Researcher: The target is a 4Fe-4S ferredoxin-type domain-containing protein from Bilophila, possibly just one domain of it. The site is a largely nonpolar patch of loops and helices, and the binder is a nanobody, with both chains numbered sequentially.

Target: MEIKRVHIAYFSPTGTTKRTLRAVAEGFGCSELSETDWGDPKSRAAILKTGPDELVIAGMPVYYGRIPSLFHEGLPLRGEGTPFVPVAVYGNRHYDDAVLELKTLGEAAGCVTLGAAAFVAQHCLNPDMGRGRPDASDLAVMKRFGSALRAKADGLAGSMPPLSVPGAVPYKEYKPTPFAPELLDAETCIRCGLCARTCPVRIIDSETYAVTEPERCLFCFGCVRICPVAVRGPRPEVAPVFAAQMAGLAARCTERREPELFL

Starting binder: EVQLVESGGGLVQAGGSLRLSCAASGFTFSSRYMGWYRQAPGKQRVVVASIRSDDSTYYPDSVKGRFTISRDNAKNTVYLQMNSLKPEDTAVYYCAKVGLINFELESHWGQGTQVTVSS

Backbone model:
């Protein structure tokens, strides 16, 4: 199987999914590399169209055991026999159904699954979970996975063999906590606009930095992480509930999880 | 208890350099936002550098290219390298631990160190 171009396509509000896909693509090794940032509404409005001599590596964080709700109805992708690699990136709890969900959406888009993986990164909501991940060992595994994908593709003489990944249908119920992060200290805010520009669903007002449609929030914490003066977060009346939930999660998830590869 | 102790301020001629240090204790240092702020007489305290949990940095245009924030997680210390200093950089400089503690917004400040840039 000859691969002329590699596409990495990611939803990566805190940046760790993007880093993961770049490391996998480096391991695969192809001089023609393109990136599509599905965190940008303009990129999602366009359909990524690919053929059978291209590779799509698609990466998403895991929210509540699922891929982000923005993609539950489909990927902005149209493959025509394109080899496909779903990659879930999660914060050391578990990826639950997310790898299966992304695999299934890629196949519904016309792709054929070459391989799949789940990698660990710092948790988007609780920065103490998965701290320092991806680390050097994780990056080495990502590059080795990319090389293994190359070797599998080069060794294929016919049709793509079936690939099984963990997960169950129906998928885990998607029940996010409605804690849309807000501007908490307008006096300290430097009015840089980074939070508004980074929001994947563009619900932060570009002049007031208020959340205009909190029901559309993905709870990705991208706006919290990017603020140069760190003045965004859950509103004070819900912060104790959120803190208790995150402490409980951390207490259940102390064991280091390792990458899982499916080839 | 959070404690932040700045050092390295002083008097310097325009065009000169200073390196500020901030020794931190009482919290998990390596995963936290840290910042340098300054306050000139009669003016508001304003950010001049910040460093995020992933070590990405921010600088306002007034100091970009001249100031560099860094940290040493082994020593629990954050630094501000200030080059090509100008008289308008004269201020008290504060080290700050900013952001969410148990998902509530908190900020902790050092006592400050005076930087005076003579023309």
């Amino acid at each position: 199987m000859e691969i002329k171009r590699v596409h990495i396509a990611y939803f990566s509000p805190t940046g760790t999914t993007k880093r993961t896909l770049r490391a996998v693509a480096e391991g695969f090794g192809c001089s023609e590399l393109s990136e599509t940032d599905w965190g940008d509404p303009k990129s999602r409005a366009a359909i990524l169209k690919t053929g059978p001599d291209e590779l799509v590596i698609a990466g998403m964080p895991v929210y509540y055991g699922r891929i982000p709700s923005l993609f539950h109805e489909g990927l902005p992708l149209r493959g025509e026999g394109t080899p496909f690699v779903p990659v879930a990136v999660y914060g050391n709890r578990h990826y639950d159904d997310a790898v299966l969900e992304l695999k299934t959406l890629g196949e519904a888009a016309g792709c054929v699954t070459l391989g799949a993986a789940a990698f660990v990164a710092q948790h988007c909501l609780n920065p103490d979970m998965g701290r320092g991940r991806p680390d050097a060992s994780d990056l080495a595994v990502m590059k080795r996975f990319g090389s293994a994908l190359r070797a599998k593709a080069d060794g294929l003489a016919g049709s793509m063999p079936p690939l099984s990944v963990p997960g169950a249908v129906p998928y885990k119920e998607y029940k996010p906590t409605p804690f849309a992060p807000e501007l908490l200290d307008a006096e300290t805010c430097i009015r840089c606009g980074l939070c508004a520009r980074t929001c994947p669903v563009r619900i932060i007002d570009s002049e007031t930095y208020a959340v205009t449609e909190p029901e559309r929030c993905l709870f990705c914490f991208g706006c919290v992480r990017i603020c140069p003066v760190a003045v965004r977060g859950p509103r004070p009346e819900v912060a104790p509930v959120f803190a208790a939930q995150m402490a409980g999660l951390a207490a259940r998830c102390t064991e280091r999880r390792e990458p899982e590869l499916f080839l | 208890e959070v404690q932040l102790v700045e050092s390295g301020g002083g008097l310097v001629q325009a065009g000169g350099s200073l390196r500020l240090s901030c020794a931190a204790s009482g919290f998990t240092f390596s995963s936290r936002y840290m910042g340098w702020y300054r306050q000139a007489p009669g003016k508001q305290r304003v950010v001049v550098a910040s460093i995020r949990s992933d070590d990405s940095t921010y600088y306002p245009d007034s100091v970009k290219g001249r100031f560099t924030i860094s940290r040493d997680n082994a020593k629990n210390t954050v630094y501000l390298q200030m080059n090509s200093l100008k008289p308008e950089d004269t201020a008290v400089y504060y080290c700050a631990k900013v952001g969410l503690i148990n998902f509530e917004l908190e900020s902790h400040w050092g006592q400050g160190t005076q930087v005076t840039v003579s023309s």

Modeller: All the structures and outcomes here are computed predictions, not measurements.

Researcher: Binder Tyr58, in CDR2, rests on target Ile190 and Pro228. Binder Phe103, in CDR3, sits among target Leu125, Phe221, Pro234, Phe242, Ala243 and Met246. Would the binder bind better or worse after Y58L+F103I?

Modeller: Far worse, by prediction. No reliable pose emerges. Aliphatic side chains may replace those broad rings poorly, though I cannot separate the two mutations.

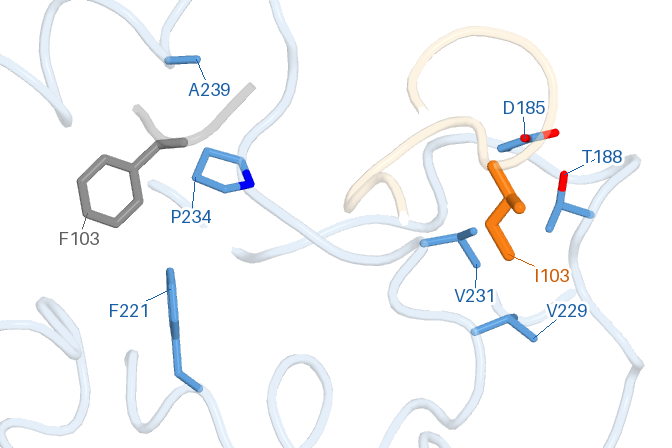
F103I laid onto the earlier pose, with the old side chain gray, the new one orange, and target residues including Phe221 and Pro234 blue. The close-ups each come from a single predicted structure, whose polar contacts are dashed; the discussion ignores those that don't recur across predictions.

Researcher: Binder Ser31, in CDR1, grazes target Asp128 and Arg131, while CDR2's Arg52 hydrogen-bonds to the backbone of target Ile226. Would ordering S31D+R52W give me a better binder?

Modeller: No, a much worse one is predicted. Asp31 forms a salt bridge with target Arg131, but Trp52 lies against target Arg225 and the pose shifts. Perhaps tryptophan is too bulky there.

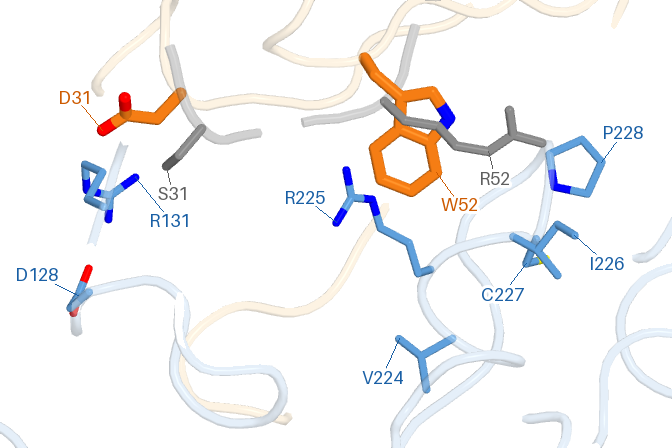
S31D+R52W near target Asp128, Arg131, Arg225 and Ile226.

Researcher: Binder Arg32, in CDR1, only brushes target Asp128, and Phe103 occupies its hydrophobic pocket. Would you expect R32Y+F103W to loosen the hold?

Modeller: Yes, the modelled hold loosens greatly. Tyr32 finds no stable contact. Trp103 reaches target Pro127 but loses Leu125 and Met246, and binder Leu100 leaves target Gly233. The larger ring may not seat properly.

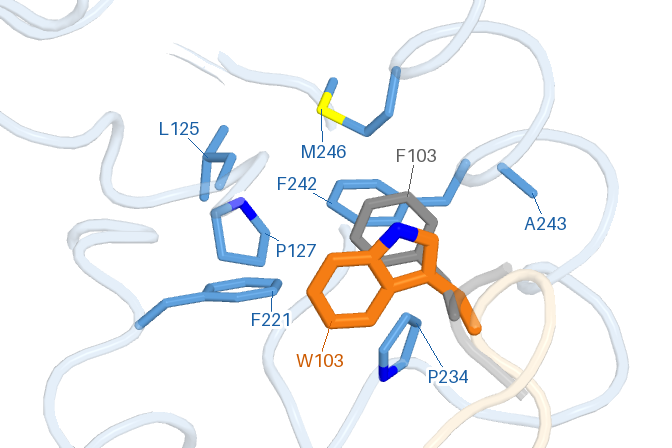
F103W with target Leu125, Pro127, Phe221, Phe242 and Met246.

Researcher: Binder Tyr33, in CDR1, hydrogen-bonds to the target backbone at Val224 and Arg225 and touches Ala230. CDR2's Asp55 has no lasting contact. Tell me whether Y33M+R52K+D55G+F103G gains or loses affinity.

Modeller: It loses predicted affinity heavily. Met33 touches target Pro228 and Ala230 without those hydrogen bonds, Lys52 bonds to the backbone of target Arg225, and Gly55 stays free. Gly103 only skims the pocket, so the missing ring plausibly contributes.

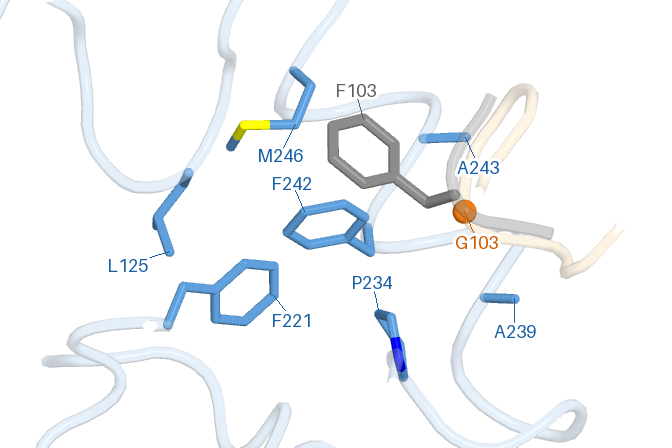
F103G with target Leu125, Phe221, Pro234, Phe242 and Met246.

Researcher: Binder Asn102, beside the pocket-filling Phe103, lightly touches target Ala239 and Ala243. Is N102G+F103Y likely to strengthen binding?

Modeller: No, it is predicted to weaken it sharply, and the binder has no dependable placement. Burying a hydroxyl in a nonpolar pocket could be costly, or glycine could make CDR3 too flexible.

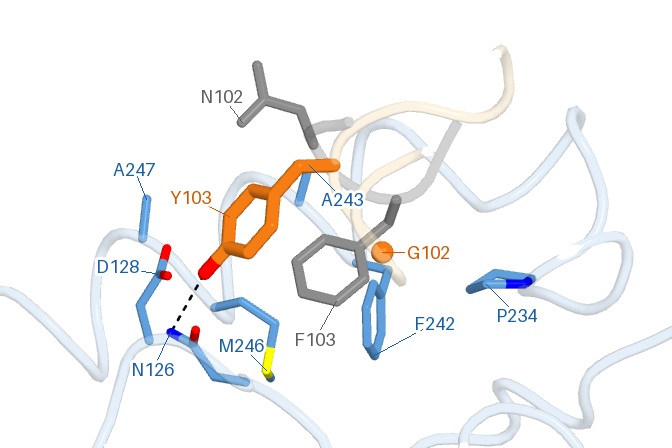
N102G+F103Y near target Pro234, Phe242, Ala243 and Met246.

Researcher: Binder Ser50, in CDR2, hydrogen-bonds to the backbone of target Pro228, along the stretch held by binder Tyr33 and Arg52. Does Y33F+S50R+R52K+N102G improve binding?

Modeller: No, computed binding is far worse, with no trustworthy pose to interpret. Phe33 lacks tyrosine's bonding hydroxyl, and Arg50 may crowd a spot suited to serine. The starting design remains the running best.

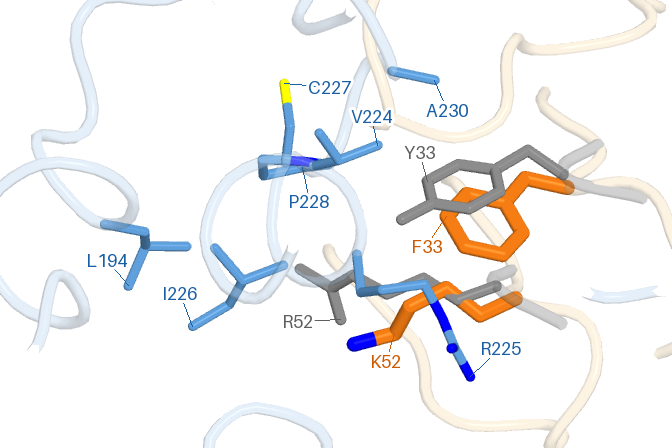
Y33F+R52K laid onto the earlier pose, near target Val224, Arg225, Ile226 and Pro228.

Researcher: Binder Tyr33 bonds to target Val224 and Arg225, and CDR3's Glu104 grazes target Ala239 and Pro240. Would the binder bind better or worse after Y33Q+E104Q?

Modeller: Better, by prediction, and this becomes the running best. Gln33 hydrogen-bonds to the target backbone at Cys227 and Pro228, Gln104 keeps the same faint contacts, and binder Thr28 now meets target Arg131. An amide can both donate and accept hydrogen bonds, which may suit this backbone, though removing Glu104's charge could also help.

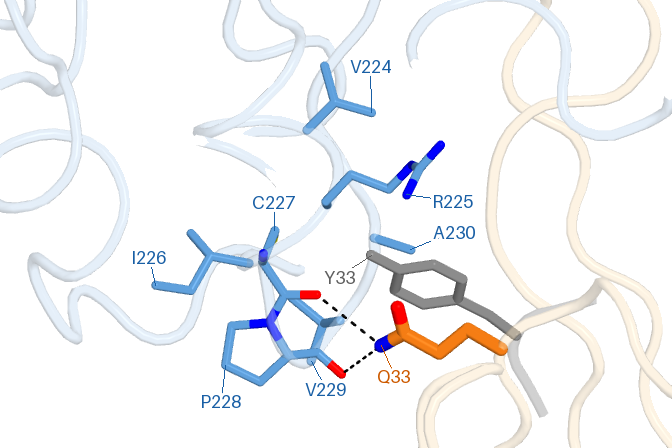
Y33Q beside target Val224, Arg225, Cys227 and Pro228.

Researcher: Binder Ser31 now rests on target Arg131, and binder Arg32 skims target Pro127 and Asp128. In CDR3, Leu100 touches target Gly233 and Phe103 keeps its pocket. Would ordering S31G+R32L+L100F+F103A give me a better binder than I have now?

Modeller: No, a worse one is expected. Gly31's backbone bonds to target Gln122, Leu32 meets target Arg131, and Phe100 covers target Gly233 and Pro234. Ala103 keeps only target Ala243, so the new contacts may fail to offset an emptied pocket.

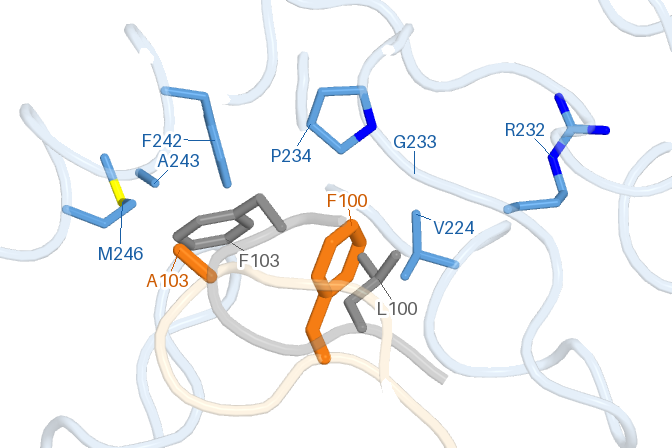
L100F+F103A with target Gly233, Pro234, Phe242 and Ala243.

Researcher: Binder Arg52 now bonds to the target backbone at Arg225 and Ile226, and binder Tyr58 covers target Ile190 and Pro228. CDR1's Ser30 and CDR3's Gly99 brush target Arg131 and Ala230, respectively. Would you expect S30R+R52K+Y58S+G99N to loosen the hold?

Modeller: Yes, the predicted hold is far looser, and no clear pose forms. Serine would give up most of Tyr58's packing surface, and position 99 may lack room for a side chain, but both explanations are guesses.

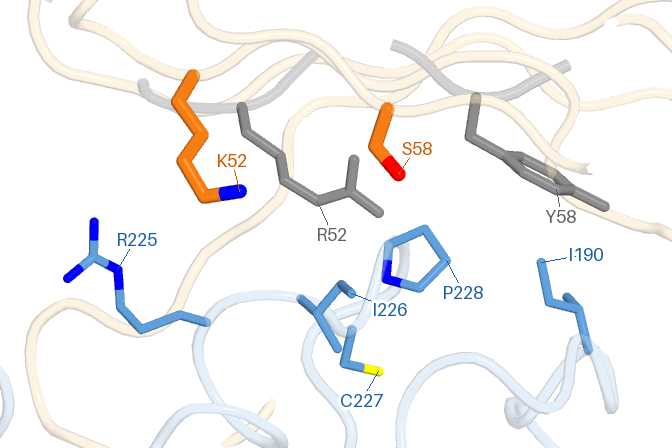
R52K+Y58S near target Ile190, Arg225, Ile226 and Pro228.

Researcher: Binder Ser31 still meets target Arg131, and binder Tyr58 meets target Ile190 and Pro228. In CDR3, Val98 touches target Ala230, while Ser107 has no consistent partner. Tell me whether the S31E+Y58W+V98I+S107H variant gains or loses affinity.

Modeller: It gains predicted affinity, and all four mutations carry forward. Glu31 forms a salt bridge with target Arg131, despite the like charge of target Asp128 nearby, while binder Thr28 loses its contact. Trp58 keeps tyrosine's partners, Ile98 adds target Val229, and His107 hydrogen-bonds to the target backbone at Val229 and Ala230. Broader packing and new polar contacts may share the credit.

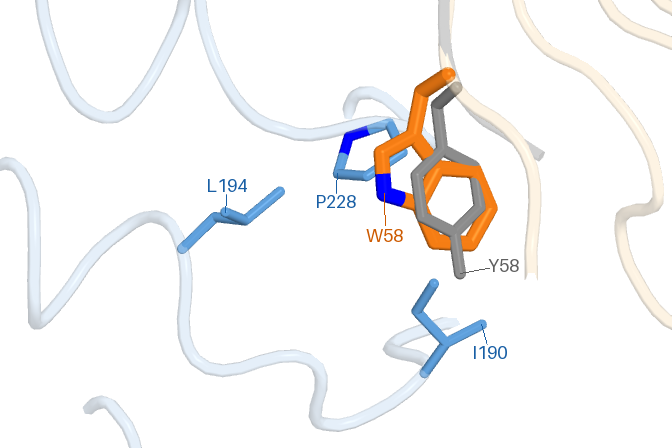
Y58W with target Ile190, Leu194 and Pro228.

Researcher: Binder Trp58 now lies on target Ile190 and Pro228, while CDR2's Asp54 makes no stable contact. Is D54E+W58P likely to strengthen binding?

Modeller: No, modelled binding weakens greatly. Glu54 stays free, and Pro58 only grazes target Leu194 and Pro228. Binder Thr57 picks up target Pro228, but binder Gln33, Ser50 and Arg52 each lose contact in part. Proline removes the aromatic surface and may also distort the strand.

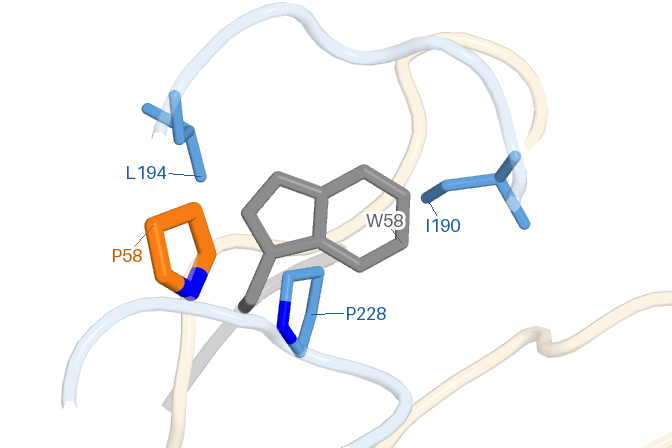
W58P with target Ile190, Leu194 and Pro228.

Researcher: Binder Arg52 still holds target Arg225 and Ile226, whereas binder Leu100 now just skims the target around Gly233. Does R52G+L100Q improve binding?

Modeller: No, it makes predicted binding much worse. Gln100 hydrogen-bonds to the target backbone at Ala230 and Arg232, but Gly52 has no lasting contact. The new bonds may not repay the loss of a side chain at 52, or the cost of stripping water from glutamine.

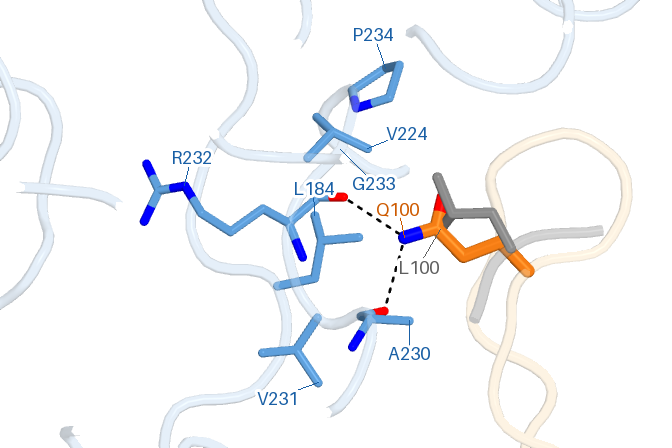
L100Q near target Ala230, Arg232 and Gly233.

Researcher: Binder Gly99 brushes target Ala230, and Phe103 fills its pocket, here including target Ala239. Would the binder bind better or worse after G99T+F103G?

Modeller: Far worse, the prediction says, with no credible pose. That fits the other variants lacking Phe103, although threonine at 99 could also disturb the loop.

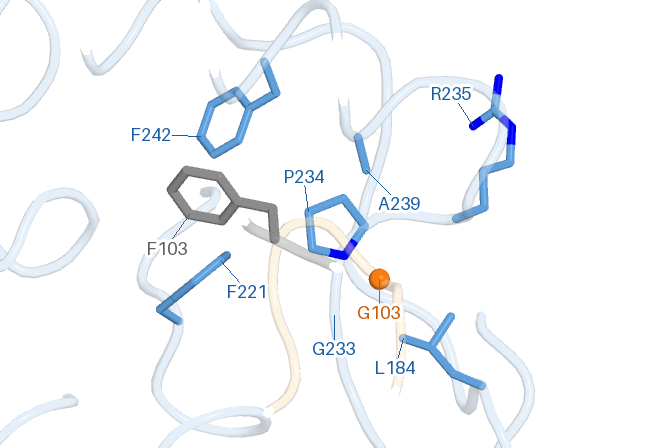
F103G laid onto the earlier pose, near target Phe221, Pro234 and Phe242.

Researcher: Binder Phe29, in CDR1, has no regular contact with the target. Binder Arg52 leans on target Ile226 and bonds to the backbone there and at Arg225. Would ordering F29I+R52F give me a better binder?

Modeller: Yes, a better one is predicted, and it becomes the running best. Phe52 packs against target Ile226 and Cys227, Ile29 stays off the interface, and binder Arg32 comes near the like-charged target Arg131. Nonpolar packing may more than replace arginine's hydrogen bonds, though Ile29 could act indirectly.

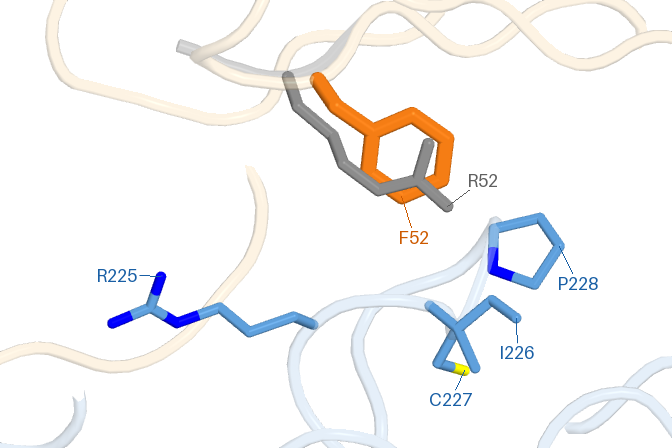
R52F beside target Arg225, Ile226, Cys227 and Pro228.

Researcher: Which design is best overall?

Modeller: The one carrying F29I+S31E+Y33Q+R52F+Y58W+V98I+E104Q+S107H. It is predicted to bind far better than the start, with a confidently modelled interface.

Its sequence: EVQLVESGGGLVQAGGSLRLSCAASGFTISERQMGWYRQAPGKQRVVVASIFSDDSTWYPDSVKGRFTISRDNAKNTVYLQMNSLKPEDTAVYYCAKIGLINFQLEHHWGQGTQVTVSS

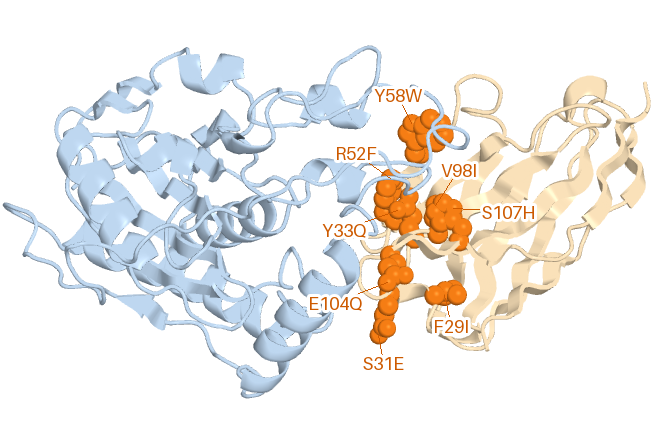
The whole final complex, with the target pale blue, the binder pale orange, and side chains that differ from the start as orange spheres.

Researcher: What does this target want from a binder?

Modeller: The predictions favor phenylalanine at binder position 103, in the pocket around target Phe221, Phe242 and Met246. Every variant replacing it fares worse, though each carries other mutations too.

They also favor nonpolar cover along the target stretch from Ile226 to Ala230, supplied by binder Phe52, Trp58 and Ile98 and framework Tyr37 and Val47. That stretch's backbone takes hydrogen bonds from binder Gln33, Ser50 and His107, and binder Glu31 pairs with target Arg131. Because the gains come in groups, each residue's share is uncertain.

They argue against variants that shrink, enlarge or add a hydroxyl to Phe103, remove the aromatic ring at 58, put glycine, lysine or tryptophan at 52, or add a side chain at 99. An extra salt bridge or hydrogen bond does not ensure better predicted binding when core contacts are lost.